Nanobody variants against endosialidase: what each mutation does in the prediction

Target, endosialidase from Eubacteriales: MSVVKELIRTDQDGTISFGNYELTKKTKLTDYEFKGDLYKIKTYNEITRLEKNDNLLYESVPGTAVTELDVNDTKVSYKISGNGNVSVTMGMQDDTEYRVVIDGVVAGHIKTSMGGKLSFSVELTEGKEAAVEIDVVG
Starting nanobody, with residues in both chains numbered sequentially: QVQLQESGGGLVQAGGSLRLSCVASGRISSDDPFVWFRQAPGKERKFVAAITDGVGTAAESVKGRFTISRDNAKNTVHLQMNSLKPEDTAVYYCHSIDFDDWDEYWGKGTQVTVSS

Here is the predicted structure of the unmutated complex.
Amino acid sequence: MSVVKELIRTDQDGTISFGNYELTKKTKLTDYEFKGDLYKIKTYNEITRLEKNDNLLYESVPGTAVTELDVNDTKVSYKISGNGNVSVTMGMQDDTEYRVVIDGVVAGHIKTSMGGKLSFSVELTEGKEAAVEIDVVG
Amino acid sequence: QVQLQESGGGLVQAGGSLRLSCVASGRISSDDPFVWFRQAPGKERKFVAAITDGVGTAAESVKGRFTISRDNAKNTVHLQMNSLKPEDTAVYYCHSIDFDDWDEYWGKGTQVTVSS
Repeated sequence: MSVVKELIRTDQDGTISFGNYELTKKTKLTDYEFKGDLYKIKTYNEITRLEKNDNLLYESVPGTAVTELDVNDTKVSYKISGNGNVSVTMGMQDDTEYRVVIDGVVAGHIKTSMGGKLSFSVELTEGKEAAVEIDVVG
Repeated sequence: QVQLQESGGGLVQAGGSLRLSCVASGRISSDDPFVWFRQAPGKERKFVAAITDGVGTAAESVKGRFTISRDNAKNTVHLQMNSLKPEDTAVYYCHSIDFDDWDEYWGKGTQVTVSS
């Protein structure tokens, strides 16, 4: 279990961690710089949303904490925690099919909507993390 | 300015069904999440179900019994509640957040009472 009390941080391996679903009030941090990009985090118990250069990267309803976010051209991976089941939306490439794997189980092959949004549900239990992996299908 | 109005609550016997509606007035983006919460007397408000980008998620306690859906043309969100139990008795609130403005909107609630 690992909420990100500073709202967003970069870890030694170059991954990003963000989100604090334990907060009862809307909380944000803007202009967080990493590798030439600007991040904005908005988080509390009802939502967690991370934007990169003003574009959606990650959103959950209800709020979550995410650790070890690693994004490259063909794969996204992270760990996610929260108080219960959540709806997750990722900002991905338009009109692209992705395979979503949660804790080693294929959740689906999903083609992004207009605007590159990829949405799926994650079943979370308090005190446990789930591993999410998203790959371009090719 | 956005206003949310719930409807469809009432008294129902255990095992029955109700369909709640939430109509938004004003400008809400089709991309903003809509959430149903409920609050039983003397209890904290609890998450019931959310819909974002057409994908609905329900709390484990109501999964398989409650289904959330959205009609963007009518700016309306529905909560279909089946196999109702006395523990589902609560005031049900519609909630949305405009993520661009970071503004929260709440309805006034609709009472659902499930008799044994």

Both the complex structures and the verdicts on binding below are computed, not measured, so whether any of these designs really binds is unknown.

Q: The incumbent is, for now, the starting design. What does Val55→Ile/Trp102→Phe do to it? Val55, in the CDR2 loop, packs against the target's Ser119 and Phe120. Trp102, in CDR3, makes a backbone hydrogen bond to the target's Lys26 and lies against Lys26, Lys42, Tyr44 and Ile47.

A: The variant is predicted to bind much more weakly, and the incumbent stays. Neither new side chain is placed reliably in the model, so the contacts cannot explain the result or divide the blame.

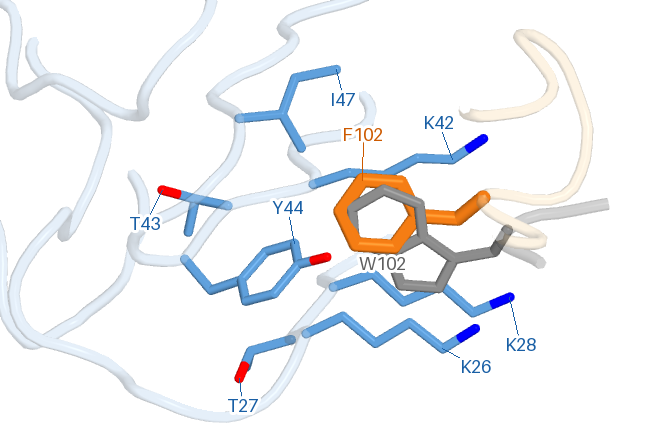
Close-up of Trp102→Phe with target residues Lys26, Lys42, Tyr44 and Ile47; the old side chain is gray, the new one orange and the target blue. These views use one predicted model apiece and draw its polar contacts as dashes; the description keeps to bonds found in a majority of the models.

Q: What if position 55 changes alone, by Val55→Met? The valine still sits against the target's Ser119 and Phe120.

A: Computed binding goes down, and Val55 is retained. The methionine has no trustworthy position in the model. Its longer, more flexible side chain may suit this spot less well than compact valine.

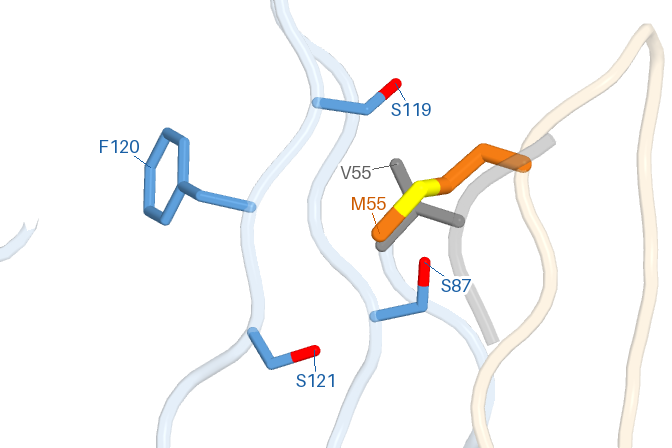
Close-up of Val55→Met beside target residues Ser87, Ser119, Phe120 and Ser121.

Q: How does the incumbent respond to Pro33→Ala/Phe99→Thr? Pro33, in CDR1, packs on the target's Val61. Phe99, in CDR3, makes a backbone hydrogen bond to Lys42 and covers Ile47 and Arg49.

A: The modelled interaction gets much stronger, and both mutations are carried forward. Ala33 still rests on Val61. Thr99 keeps the backbone bond to Lys42, gives up Ile47, and adds a hydrogen bond to Arg49. That bond may help, since threonine's side chain can form one and phenylalanine's cannot. Nearby, the binder's Thr52 now reaches the target's Val61, Ser87 and Thr89. The two mutations' shares cannot be separated.

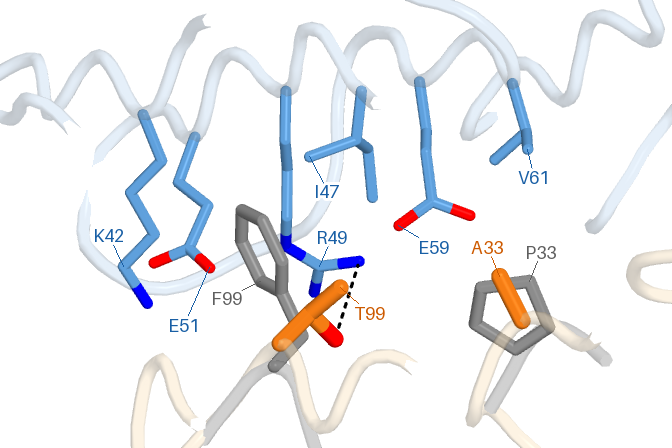
Close-up of Phe99→Thr and Pro33→Ala with target residues Lys42, Ile47, Arg49 and Val61.

Q: Can larger side chains do more, as in Ala33→Val/Ile97→Phe? Ala33 touches the target's Val61, while Ile97, in CDR3, packs on Glu46 and Ile47.

A: The variant falls far behind in the prediction, so Ala33 and Ile97 remain. Val33 still meets Val61, but Phe97 keeps only Ile47. Elsewhere, the binder's Arg45 loses its salt bridge with Glu46, and Val55 its backbone hydrogen bond to Ser87. The added bulk may disturb the surrounding fit.

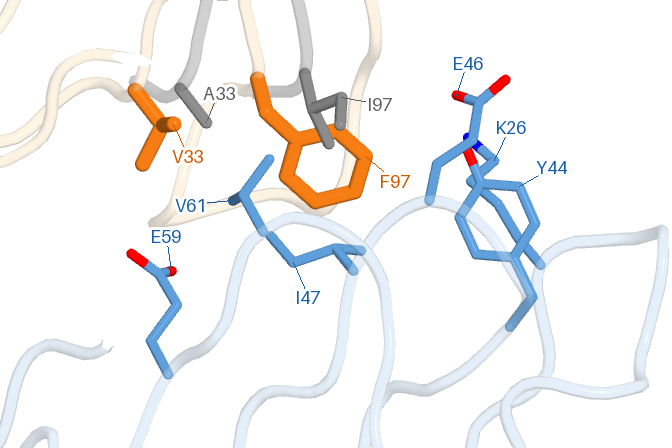
Close-up of Ile97→Phe and Ala33→Val with target residues Glu46, Ile47 and Val61.

Q: Would polar side chains serve CDR2 better, through Val55→Thr/Ala59→Gln? Val55 packs on the target's Ser119 and Phe120 and makes a backbone hydrogen bond to Ser87. Ala59 only grazes Asn85.

A: This pair is predicted to be deleterious, and neither mutation is kept. Thr55 holds its packing, and its side chain hydrogen-bonds to the backbone of Ser119, but the backbone bond to Ser87 is gone. Gln59 makes only slight contact with Gly84 and Asn85. Other contacts are both won and lost, so the cause stays unclear.

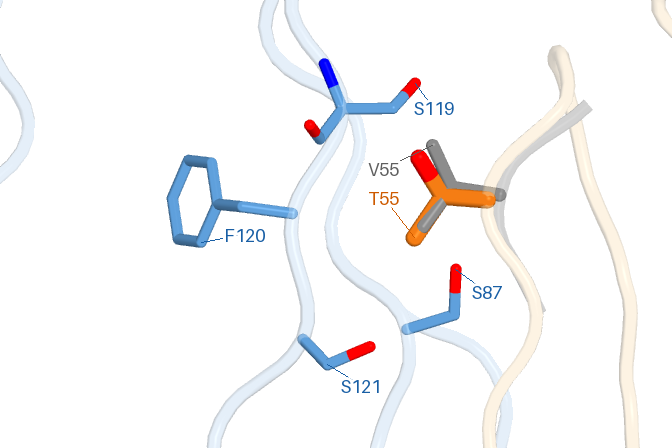
Close-up of Val55→Thr with target residues Ser87, Ser119, Phe120 and Ser121.

Q: What follows from Thr52→Val/Asp53→Asn, also in CDR2? Thr52 packs on the target's Val61 and hydrogen-bonds to Ser87 and Thr89. Asp53 packs on Lys117.

A: The variant comes out ahead in the prediction and becomes the incumbent, with both mutations. Val52 keeps Val61 but drops the two hydrogen bonds. Asn53 leaves Lys117 and instead packs on and hydrogen-bonds to Ser119. A greasy valine probably suits Val61, though the pair was tested only together.

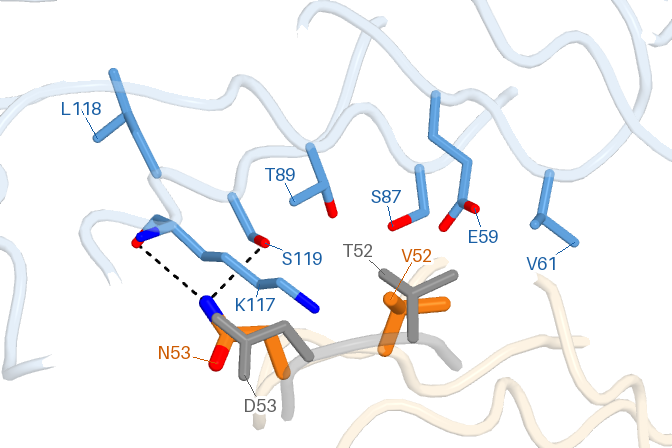
Close-up of Thr52→Val and Asp53→Asn with target residues Val61, Ser87, Thr89, Lys117 and Ser119.

Q: Does the incumbent tolerate Ala50→Gly/Asp100→Asn? Ala50, in CDR2, lightly touches the target's Val61. Asp100, in CDR3, has a backbone hydrogen bond to Lys42 and a salt bridge with Arg49, with the like-charged Glu51 close by.

A: Computed binding goes down sharply, and both original residues stay. Gly50 has only a faint contact with Ser87. Asn100 keeps the backbone bond and hydrogen-bonds to Arg49, but being neutral it cannot form a salt bridge, a likely part of the loss.

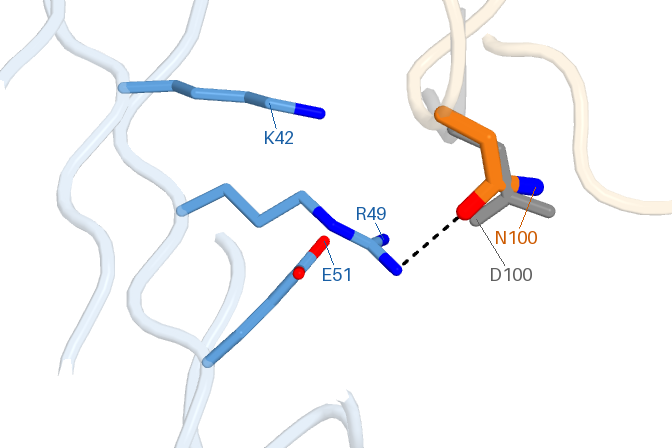
Close-up of Asp100→Asn with target residues Lys42, Arg49 and Glu51.

Q: Val55→Ile/Trp102→Phe returns, now on the improved incumbent. Is the answer different? Val55 packs on the target's Ser119 and Phe120. Trp102 keeps its backbone bond to Lys26 and packs on Lys26, Thr27, Lys42, Thr43, Tyr44 and Ile47.

A: No: the pair is again predicted to bind far more weakly, and it is not adopted. This time both side chains are placed well. Ile55 keeps both neighbors, and Phe102 keeps the backbone bond and most of its packing. Thr99, however, loses its contacts with Arg49. The changes at the mutated positions look too small to explain so large a drop.

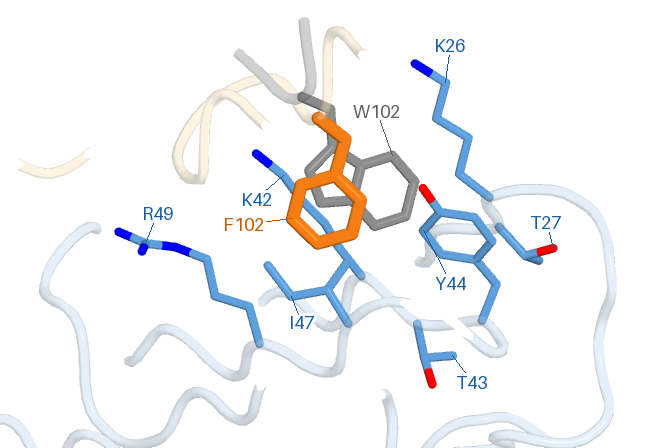
Close-up of Trp102→Phe in the newer background, with target residues Lys26, Lys42, Tyr44, Ile47 and Arg49.

Q: What does a positive charge do in CDR3, in Ala59→Leu/Thr99→Lys? Ala59 barely meets the target's Asn85. Thr99 packs on Ile47, Arg49 and Glu59 and hydrogen-bonds to the latter two.

A: The modelled interaction gets much weaker, leaving the incumbent unchanged. Leu59 finds no lasting contact, and Lys99 only skims Arg49, Glu51 and Glu59. Asp100 also loses its salt bridge with Arg49. Repulsion between Lys99 and the like-charged Arg49 is a plausible contributor.

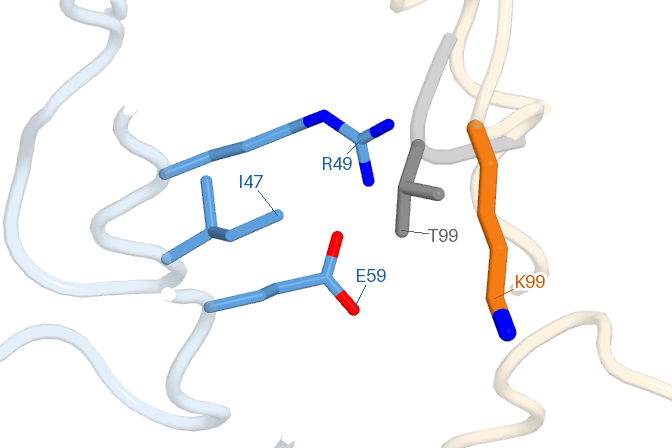
Close-up of Thr99→Lys with target residues Ile47, Arg49 and Glu59.

Q: Are slightly smaller CDR3 side chains acceptable, as in Ile97→Val/Thr99→Ser? Ile97 makes light contact with the target's Glu46 and Ile47; Thr99 packs on Ile47, Arg49 and Glu59, with hydrogen bonds to Arg49 and Glu59.

A: The variant is predicted to bind more weakly, so Ile97 and Thr99 stay. Val97 does pack on Ile47, but Ser99 retains only a faint touch on Arg49. Serine lacks threonine's methyl group, which may cost packing. His95 also loses its hydrogen bond to Glu46.

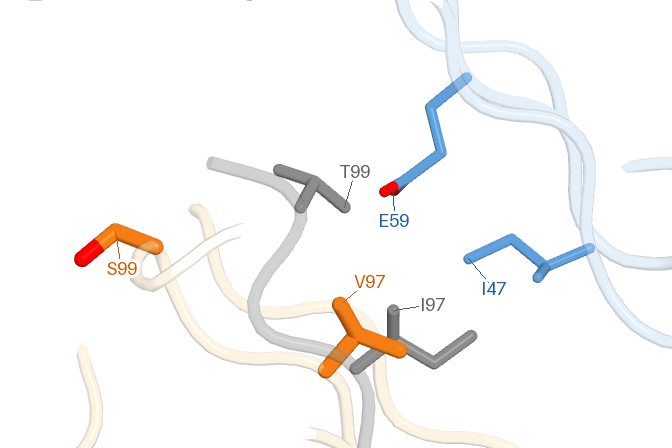
Close-up of Thr99→Ser and Ile97→Val near target residues Ile47 and Glu59, with the old binder laid onto the new pose.

Q: Can aromatic rings replace acids, in Asp31→Trp/Glu104→Tyr? Asp31, in CDR1, forms a salt bridge with the target's Lys117. Glu104, in CDR3, pairs with Lys26 and hydrogen-bonds to Tyr44, although the like-charged Glu46 is near.

A: The pair comes out behind in the prediction, and both acids are retained. Trp31 packs on Lys117 and Tyr104 on Lys26, but both salt bridges disappear, as does the bond to Tyr44. Losing two negative charges beside lysines probably matters.

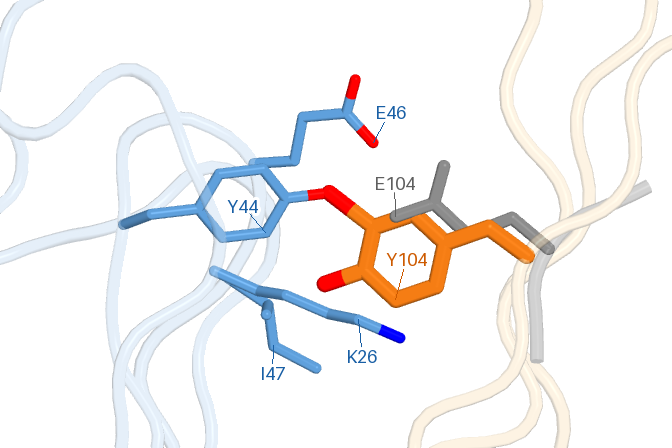
Close-up of Glu104→Tyr with target residues Lys26, Tyr44, Glu46 and Ile47.

Q: What does Trp102→Phe do by itself? The tryptophan has its backbone bond to the target's Lys26 and packs on Lys26, Thr27, Lys42, Thr43, Tyr44 and Ile47.

A: This mutation is predicted to be neutral, and the incumbent keeps Trp102. Phe102 preserves the backbone bond and every packing partner except Thr27. Phenylalanine is also aromatic and hydrophobic, which probably explains the tolerance.

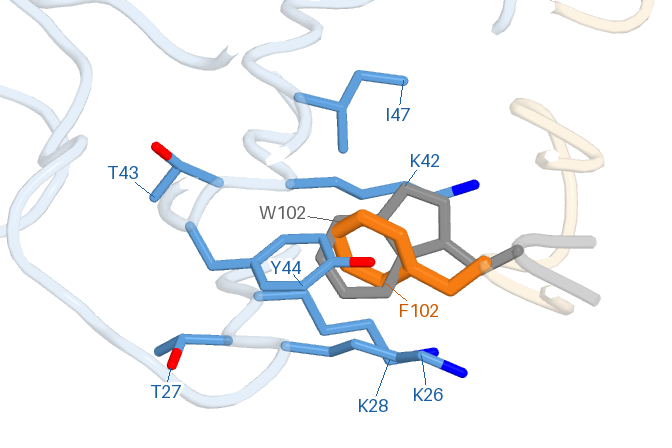
Close-up of Trp102→Phe as a single mutation, with target residues Lys26, Thr27, Lys42, Thr43, Tyr44 and Ile47.

Q: And Thr57→Val, alone in CDR2? Thr57 packs on the target's Asn85, Val86, Ser87 and Ser121 and hydrogen-bonds to Ser121.

A: The mutation is predicted to be beneficial, and Val57 joins the incumbent. It packs on the same four residues without the hydrogen bond. Valine's more hydrophobic surface may suit Val86 better. Around it, Asn53 switches its hydrogen bond from Ser119 to Thr89, and Val55 regains its backbone bond to Ser87.

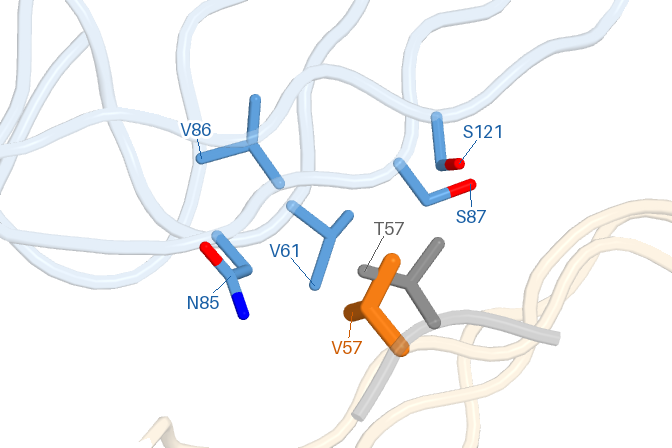
Close-up of Thr57→Val with target residues Asn85, Val86, Ser87 and Ser121.

Q: How does Ala33→Leu/Asn53→Gly fare? Ala33 packs on the target's Val61, and Asn53 hydrogen-bonds to Thr89.

A: It is predicted to be strongly deleterious, and the incumbent stands. Leu33 reaches both Ile47 and Val61, but Gly53 has no side chain to bond with Thr89 and makes no steady contact. Val55 also loses its contacts with Ser87, Phe120 and Ser121.

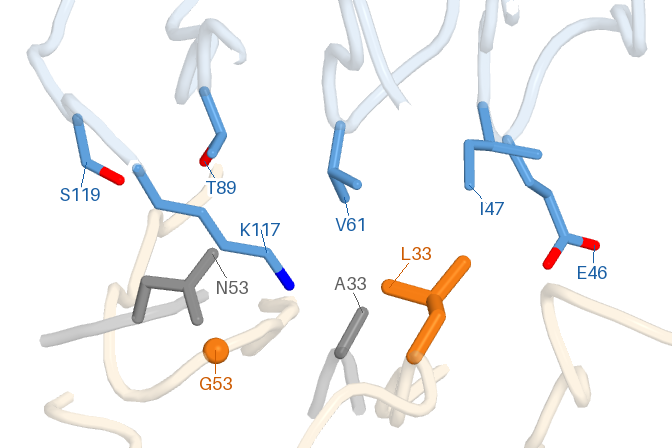
Close-up of Ala33→Leu and Asn53→Gly with target residues Ile47, Val61, Thr89 and Ser119.

Q: What of Val57→Leu/Glu104→Gln? Val57 packs on the target's Asn85, Val86, Ser87 and Ser121. Glu104 has its salt bridge with Lys26 and hydrogen bond to Tyr44, near Glu46.

A: Computed binding drops steeply, and neither mutation is adopted. The model places neither new side chain reliably, so the contacts offer no explanation.

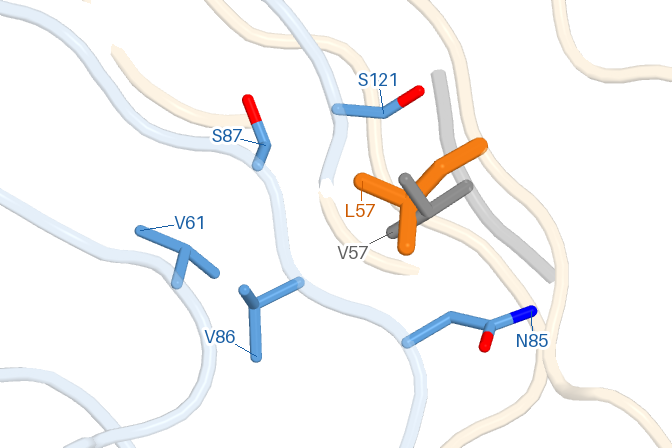
Close-up of Val57→Leu with target residues Asn85, Val86, Ser87 and Ser121.

The overall best is therefore the incumbent carrying Pro33→Ala/Thr52→Val/Asp53→Asn/Thr57→Val/Phe99→Thr, predicted to bind far more tightly than the starting design.

Best design: QVQLQESGGGLVQAGGSLRLSCVASGRISSDDAFVWFRQAPGKERKFVAAIVNGVGVAAESVKGRFTISRDNAKNTVHLQMNSLKPEDTAVYYCHSIDTDDWDEYWGKGTQVTVSS

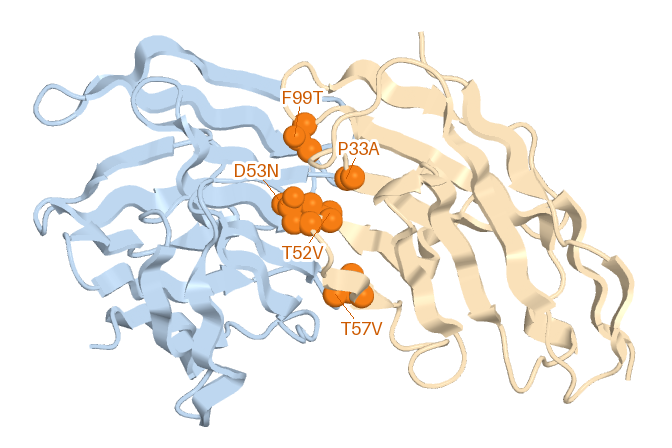
The whole final complex, with the target pale blue, the binder pale orange and the side chains that differ from the start shown as orange spheres.

What does this target want from a binder? The predictions favor compact, hydrophobic side chains in CDR2. Val57 beats threonine in a clean test, beside Val86. Val55 beats methionine alone; isoleucine there fails twice alongside Trp102→Phe, which is neutral by itself in the later background, so isoleucine is the likelier culprit. Val52 against Val61 and Asn53 near Ser119 and Thr89 gain only as a pair.

At position 33 the predictions favor small alanine; valine and leucine appear only in losing pairs. In CDR3 they favor an aromatic residue at 102, threonine at 99 near Arg49 and Glu59, and isoleucine at 97 beside Ile47, though the evidence at 97 and 99 comes from paired mutations. They also favor keeping the acids: Asp31 facing Lys117, Asp100 facing Arg49 and Glu104 facing Lys26. Every replacement of these loses, but always with a partner mutation.

What to avoid, on this evidence, is extra bulk at 33 or 55, a positive charge at 99, and giving up acids that face the target's lysines and arginine. A new contact is no guarantee either: several losing variants gain some.